Substitutions in a minibinder against a bacterial pre-peptidase C-terminal domain

Target, from Cytophagales, a member of the bacterial pre-peptidase C-terminal domain family: MSWFHPSPTPVTNAPCSAKQIVRKGISSLPKGFTFLKGYPVNGLGGKKKKIEYSYILSRNSKYLISLARKGRKNEGLKITLLNSRKKAIATSYVEGKYYDAIQYTCQRTGIYYIRFTYDTKKTSDYCSGGVLSFRR

Starting binder, 93 residues: QEEFFDYTVTFRDKNGQIVQVRVRMRVRPNMSLREVEREMRRYASQNGRGREVIEFFRDLLEDYLRNNRDDDDGDRFDFREFLEQALRALAAQ

The site spans target strands carrying L36, K37, Y55, I56, G110, I111, Y113 and F134, and loops carrying S58, R59, S84, K86, R108, T109 and R136. The binder meets it mainly through helices 2 and 3 and its last residue. All structures and changes in binding here are computed, not measured. Each trial alters the running best, initially the starting binder, and its substitutions are kept only where stated.

1. L60F+E81Q replaces a helix 2 leucine lying against target I56 and G110, and a helix 3 glutamate salt-bridged to target K37. Predicted affinity goes down sharply. The variant has no reliable bound structure; crowding by the ring or loss of the charge pair could be responsible.

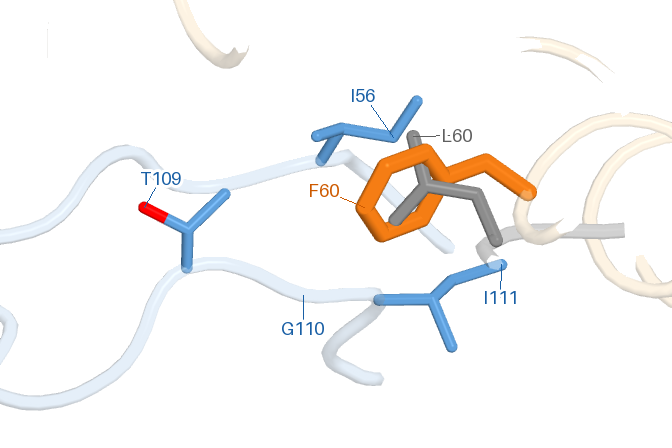
L60F near target I56 and G110, with the old side chain gray, the new one orange and target residues blue. Dashes in these pictures mark polar contacts in a single prediction; the text goes by what most predictions agree on, which may be fewer bonds.

2. F56N+Q85Y+A86F alters both helices. F56 rests on target T109, A86 grazes target I56, and Q85 lies against target Y55 and I56, hydrogen bonding to the latter's backbone. The result is a much worse predicted binder. Its placement is uncertain, and no single substitution can be blamed.

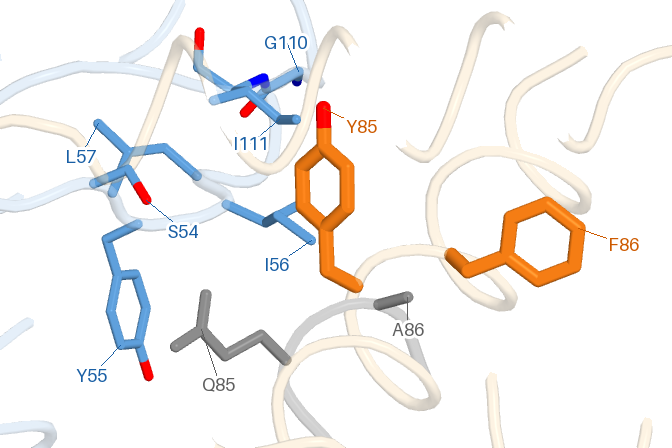
Q85Y+A86F, overlaid on the earlier pose, near target Y55 and I56.

3. L60F+D63E changes the leucine on target I56 and G110, and a helix 2 aspartate that brushes target S84, I111 and Y113. The computed verdict is strongly destabilizing for binding. No dependable pose emerges. L60F, shared with trial 1, is the likelier cause, though it is never tested alone.

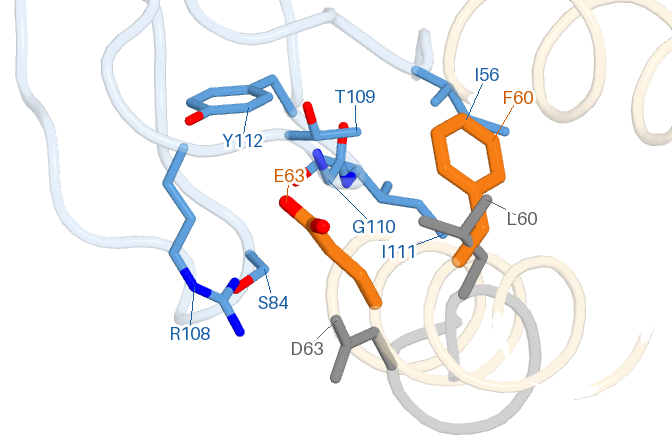
L60F+D63E, overlaid on the earlier pose, near target I56, R108 and I111.

4. Q85P replaces the helix 3 glutamine that contacts target Y55 and the I56 backbone. Predicted affinity falls steeply, and the binder cannot be placed with confidence. Proline lacks the hydrogen-bonding amide and probably also distorts the helix.

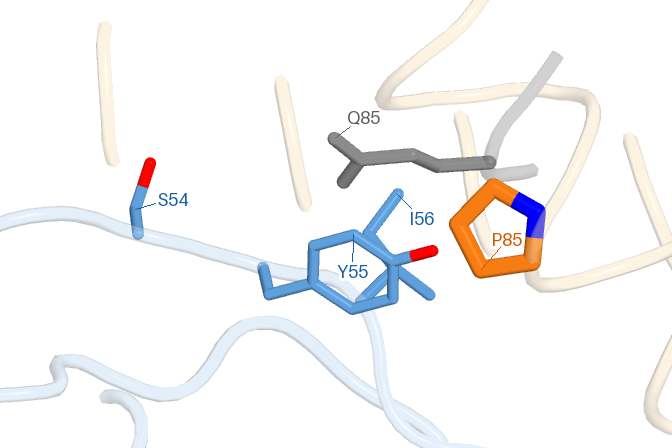
Q85P near target S54, Y55 and I56.

5. D63M+R88K+A89R changes the lightly engaged D63 and two helix 3 residues. R88 leans on target L36, while A89 sits against target S58 and bonds to it through its own backbone. The variant is modelled as a far worse binder. Its contacts are unresolved, but arginine may be too large for the alanine's space.

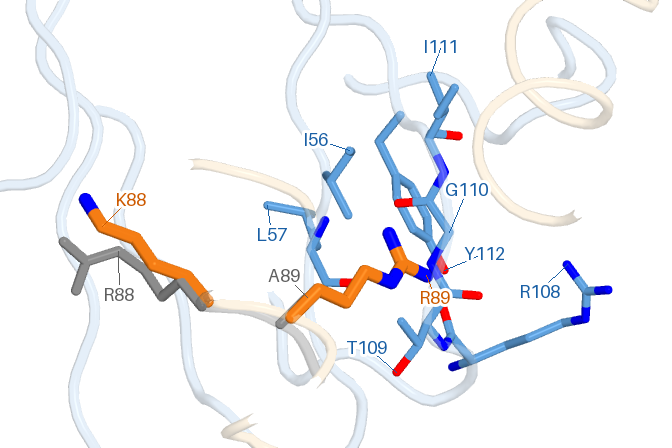
R88K+A89R, overlaid on the earlier pose, near target I56, L57 and T109.

6. A89L changes only that alanine against target S58. The substitution is predicted to destabilize binding severely, leaving no trustworthy pose. Leucine retains the backbone groups and suits a helix, so its bulk is the likely problem.

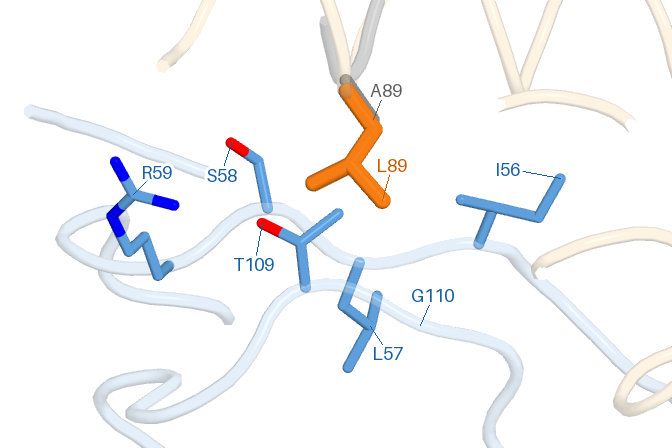
A89L, overlaid on the earlier pose, near target I56, S58 and T109.

7. L60A+D63P+Q93D replaces the leucine on target I56, the aspartate near target S84, and the terminal glutamine touching target S58, R59 and T109. Expected affinity drops greatly. No clear docking remains; lost packing, a proline in helix 2 and an altered terminus could each contribute.

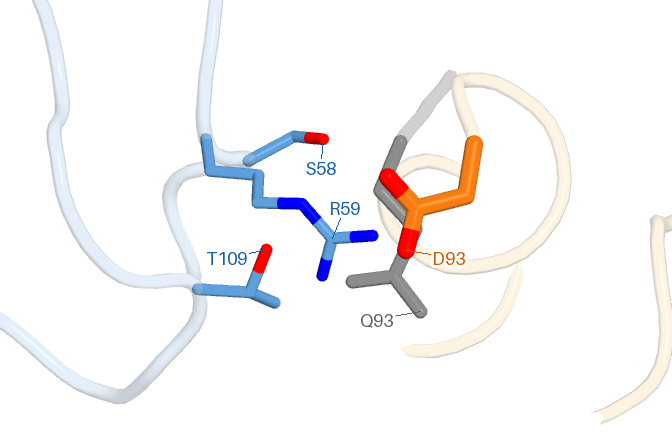
Q93D, overlaid on the earlier pose, near target S58, R59 and T109.

8. L60M+N67Y changes the same leucine and a helix 2 asparagine, which lies against target K86 and Y113 and hydrogen bonds to Y113 and the S84 backbone. This gives a much worse predicted binder. M60 keeps target I56 but loses G110, and Y67 keeps the packing without the hydrogen bonds. A poorer fit at either position could explain the loss.

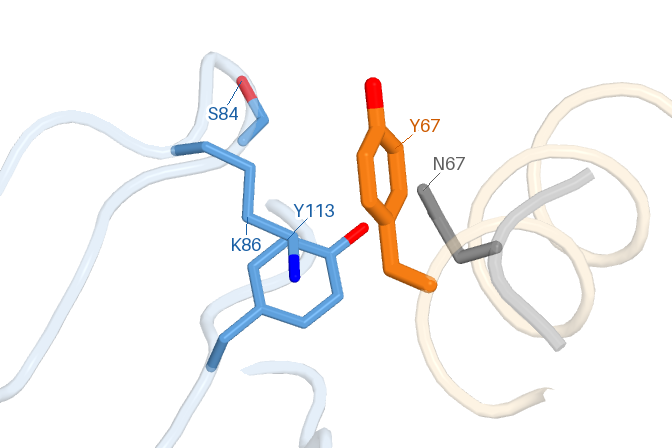
N67Y near target S84, K86 and Y113, with the old binder overlaid on the new pose.

9. D63H+N67H+R88I replaces the two helix 2 residues facing target S84 and Y113, and the arginine on target L36. The change is computed to be highly destabilizing for binding. Without a reliable pose, contacts cannot explain why.

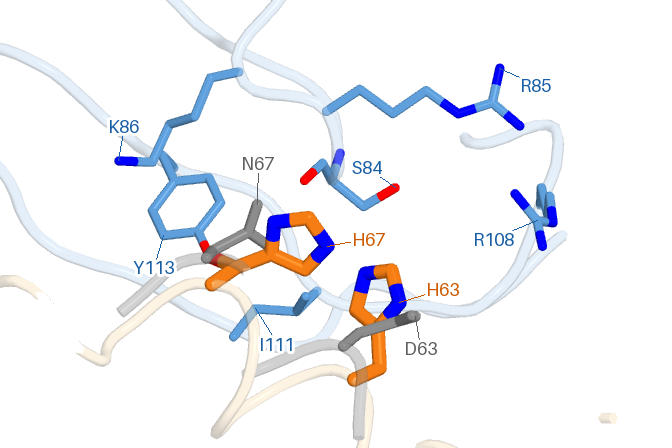
D63H+N67H near target S84, K86, R108 and Y113.

10. L60M+R88V alters the residues resting on target I56 and L36, respectively. Predicted affinity goes far down, and the bound arrangement is uncertain. Methionine is suspect after trial 8, but valine's branched side chain also suits helices poorly.

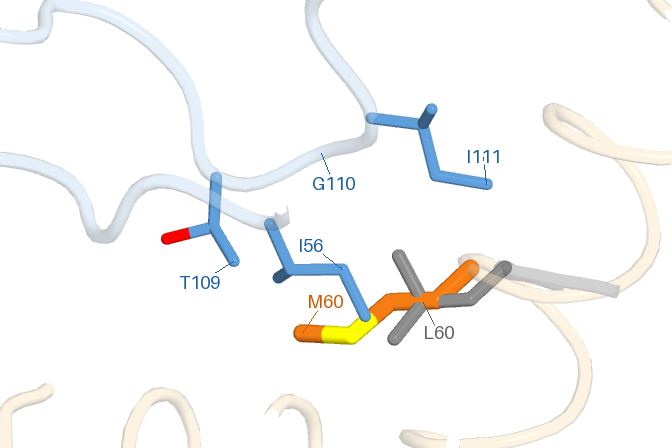
L60M near target I56, G110 and I111.

11. R88F changes only the arginine lying on target L36. The variant is a better predicted binder and becomes the running best. F88 now meets target F134, and elsewhere binder D73 reaches target K48. An aromatic ring probably suits this nonpolar patch better than a charged side chain does.

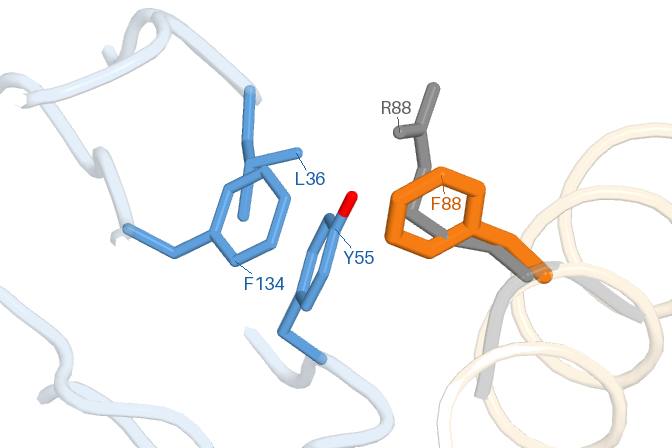
R88F near target L36, Y55 and F134.

12. R66D+D70E replaces a helix 2 arginine close to the like-charged target R85, and a loop aspartate with no lasting target contact. The computed verdict is strongly destabilizing for binding. Neither new residue holds on to the target, and binder N67 loses its hydrogen bond to target Y113. Removing the apparent repulsion yields no salt bridge, and the damage may be indirect.

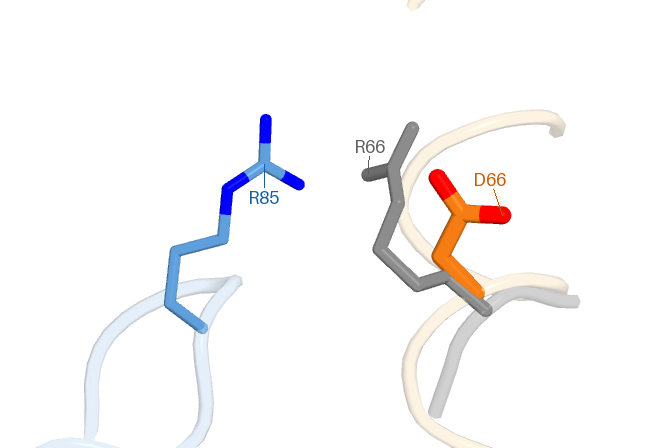
R66D near target R85.

13. N67K+Q85M replaces two amides, the first bonded to target S84 and Y113, the second to the target I56 backbone. Predicted affinity declines sharply, with no credible pose. Methionine cannot reproduce the glutamine's hydrogen bonding, and lysine may be repelled by target K86.

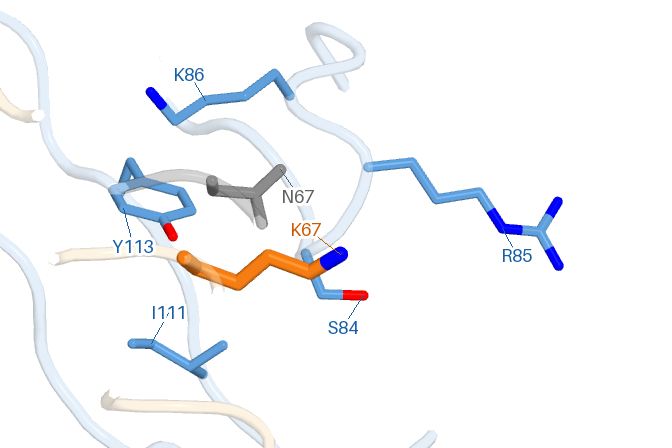
N67K near target S84, K86 and Y113.

14. D63E+N67G changes the aspartate, now resting on target S84, and the asparagine bonded to target S84 and Y113. The pair gives a better predicted binder and joins R88F in the running best. E63 forms a salt bridge with target R108, and lies against target I111 while bonding to its backbone. The G67 backbone bonds to target K86. Binder Y64 and F88 gain contact with target I111 and L36, respectively, while binder L60 loses I111 and D73 loses K48. Glutamate's extra reach plausibly helps, and glycine may make room, but their effects are not separated.

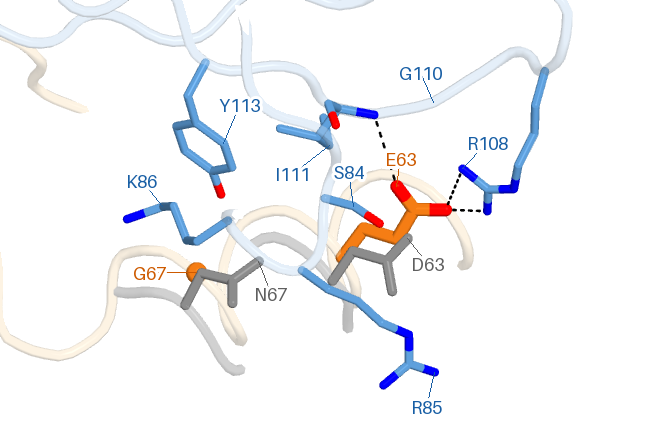
D63E+N67G near target S84, K86, R108 and I111.

15. F11Y+D75S+A92L alters three regions. F11, in strand 1, has no stable target contact; loop residue D75 touches target Y53 and bonds to the S54 backbone; and A92, in helix 3, skims target S58, R59 and S61. The change is predicted to stabilize binding, and all three enter the running best. L92 nestles against target S58, F134 and R136, with its backbone bonding to R136. Neither Y11 nor S75 steadily engages the target, so leucine filling spare space is a plausible explanation, though it is not tested alone.

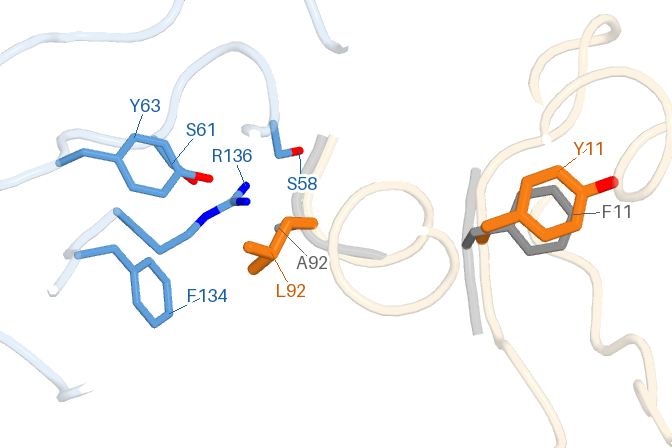
F11Y+A92L, shown with target S58, F134 and R136.

16. F56A+F82N+Q93H replaces the rings on target T109 and I56, and the glutamine now hydrogen bonded to target S58, R59 and T109. Predicted affinity goes down greatly, and the binder shifts. A56 meets target I56 and G110, N82 only grazes I56, and H93 retains just T109. Binder E63 loses its salt bridge and L60 leaves target G110, while binder Y11 and E52 find new contacts. Lost aromatic packing and weaker terminal bonding may both matter.

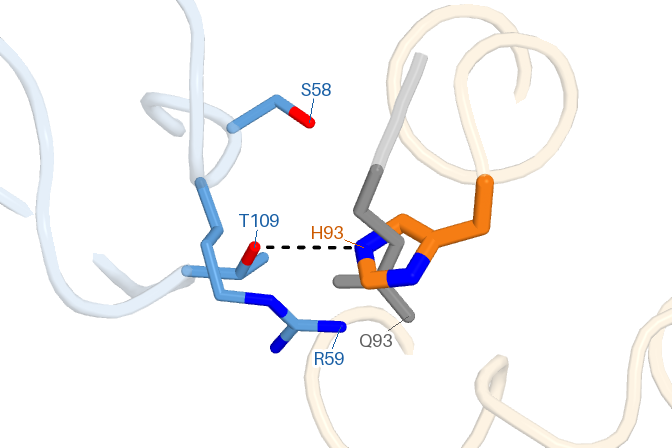
Q93H near target S58, R59 and T109.

17. Q93F changes only the glutamine bonded to target S58, R59 and T109. The outcome is a far worse predicted binder. F93 makes no lasting contact and the pose moves. Binder G67 and N68 lose their bonds to target K86 and Y113, and F88 leaves target L36, although Y11 reaches target T34, F134 and R136. The glutamine's polar contacts likely help hold the whole binder in register.

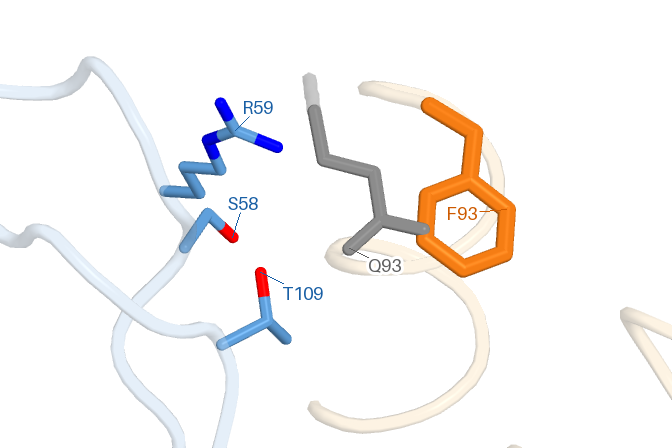
Q93F near target S58, R59 and T109.

The overall best comes from trial 15 and carries F11Y+D63E+N67G+D75S+R88F+A92L. It is predicted to bind far better than the starting binder, with a confidently modelled interface.

Final sequence: QEEFFDYTVTYRDKNGQIVQVRVRMRVRPNMSLREVEREMRRYASQNGRGREVIEFFRDLLEEYLRGNRDDDDGSRFDFREFLEQALFALALQ

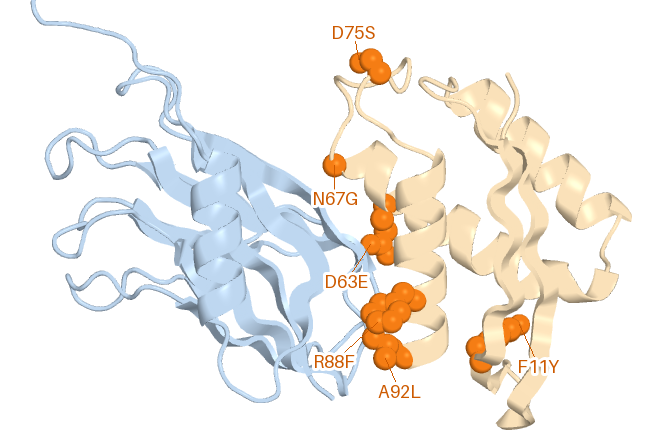
The final complex, with the target pale blue, the binder pale orange and side chains that differ from the start as orange spheres.

The predictions favor a nonpolar center with precise polar contacts around it. Binder L60 and F82 cover target I56, and binder F56 rests on target T109. Along helix 3, an aromatic ring at 88 suits target L36 and F134, and leucine at 92 extends that packing, while position 89 does best as a small alanine against target S58.

The favored polar residues are Q85 for the target I56 backbone, Q93 for target S58, R59 and T109, and glutamates at 63 and 81 for target R108 and K37. E63 is favored together with G67, whose backbone bonds to target K86 while neighboring N68 bonds to target Y113.

The clearest things to avoid are proline at 85, bulk at 89 and phenylalanine at 93. Replacing F56, L60, E81 or F82, reversing the charge at 66, or enlarging residue 67 also accompanies large predicted losses, although that evidence comes only from combined substitutions.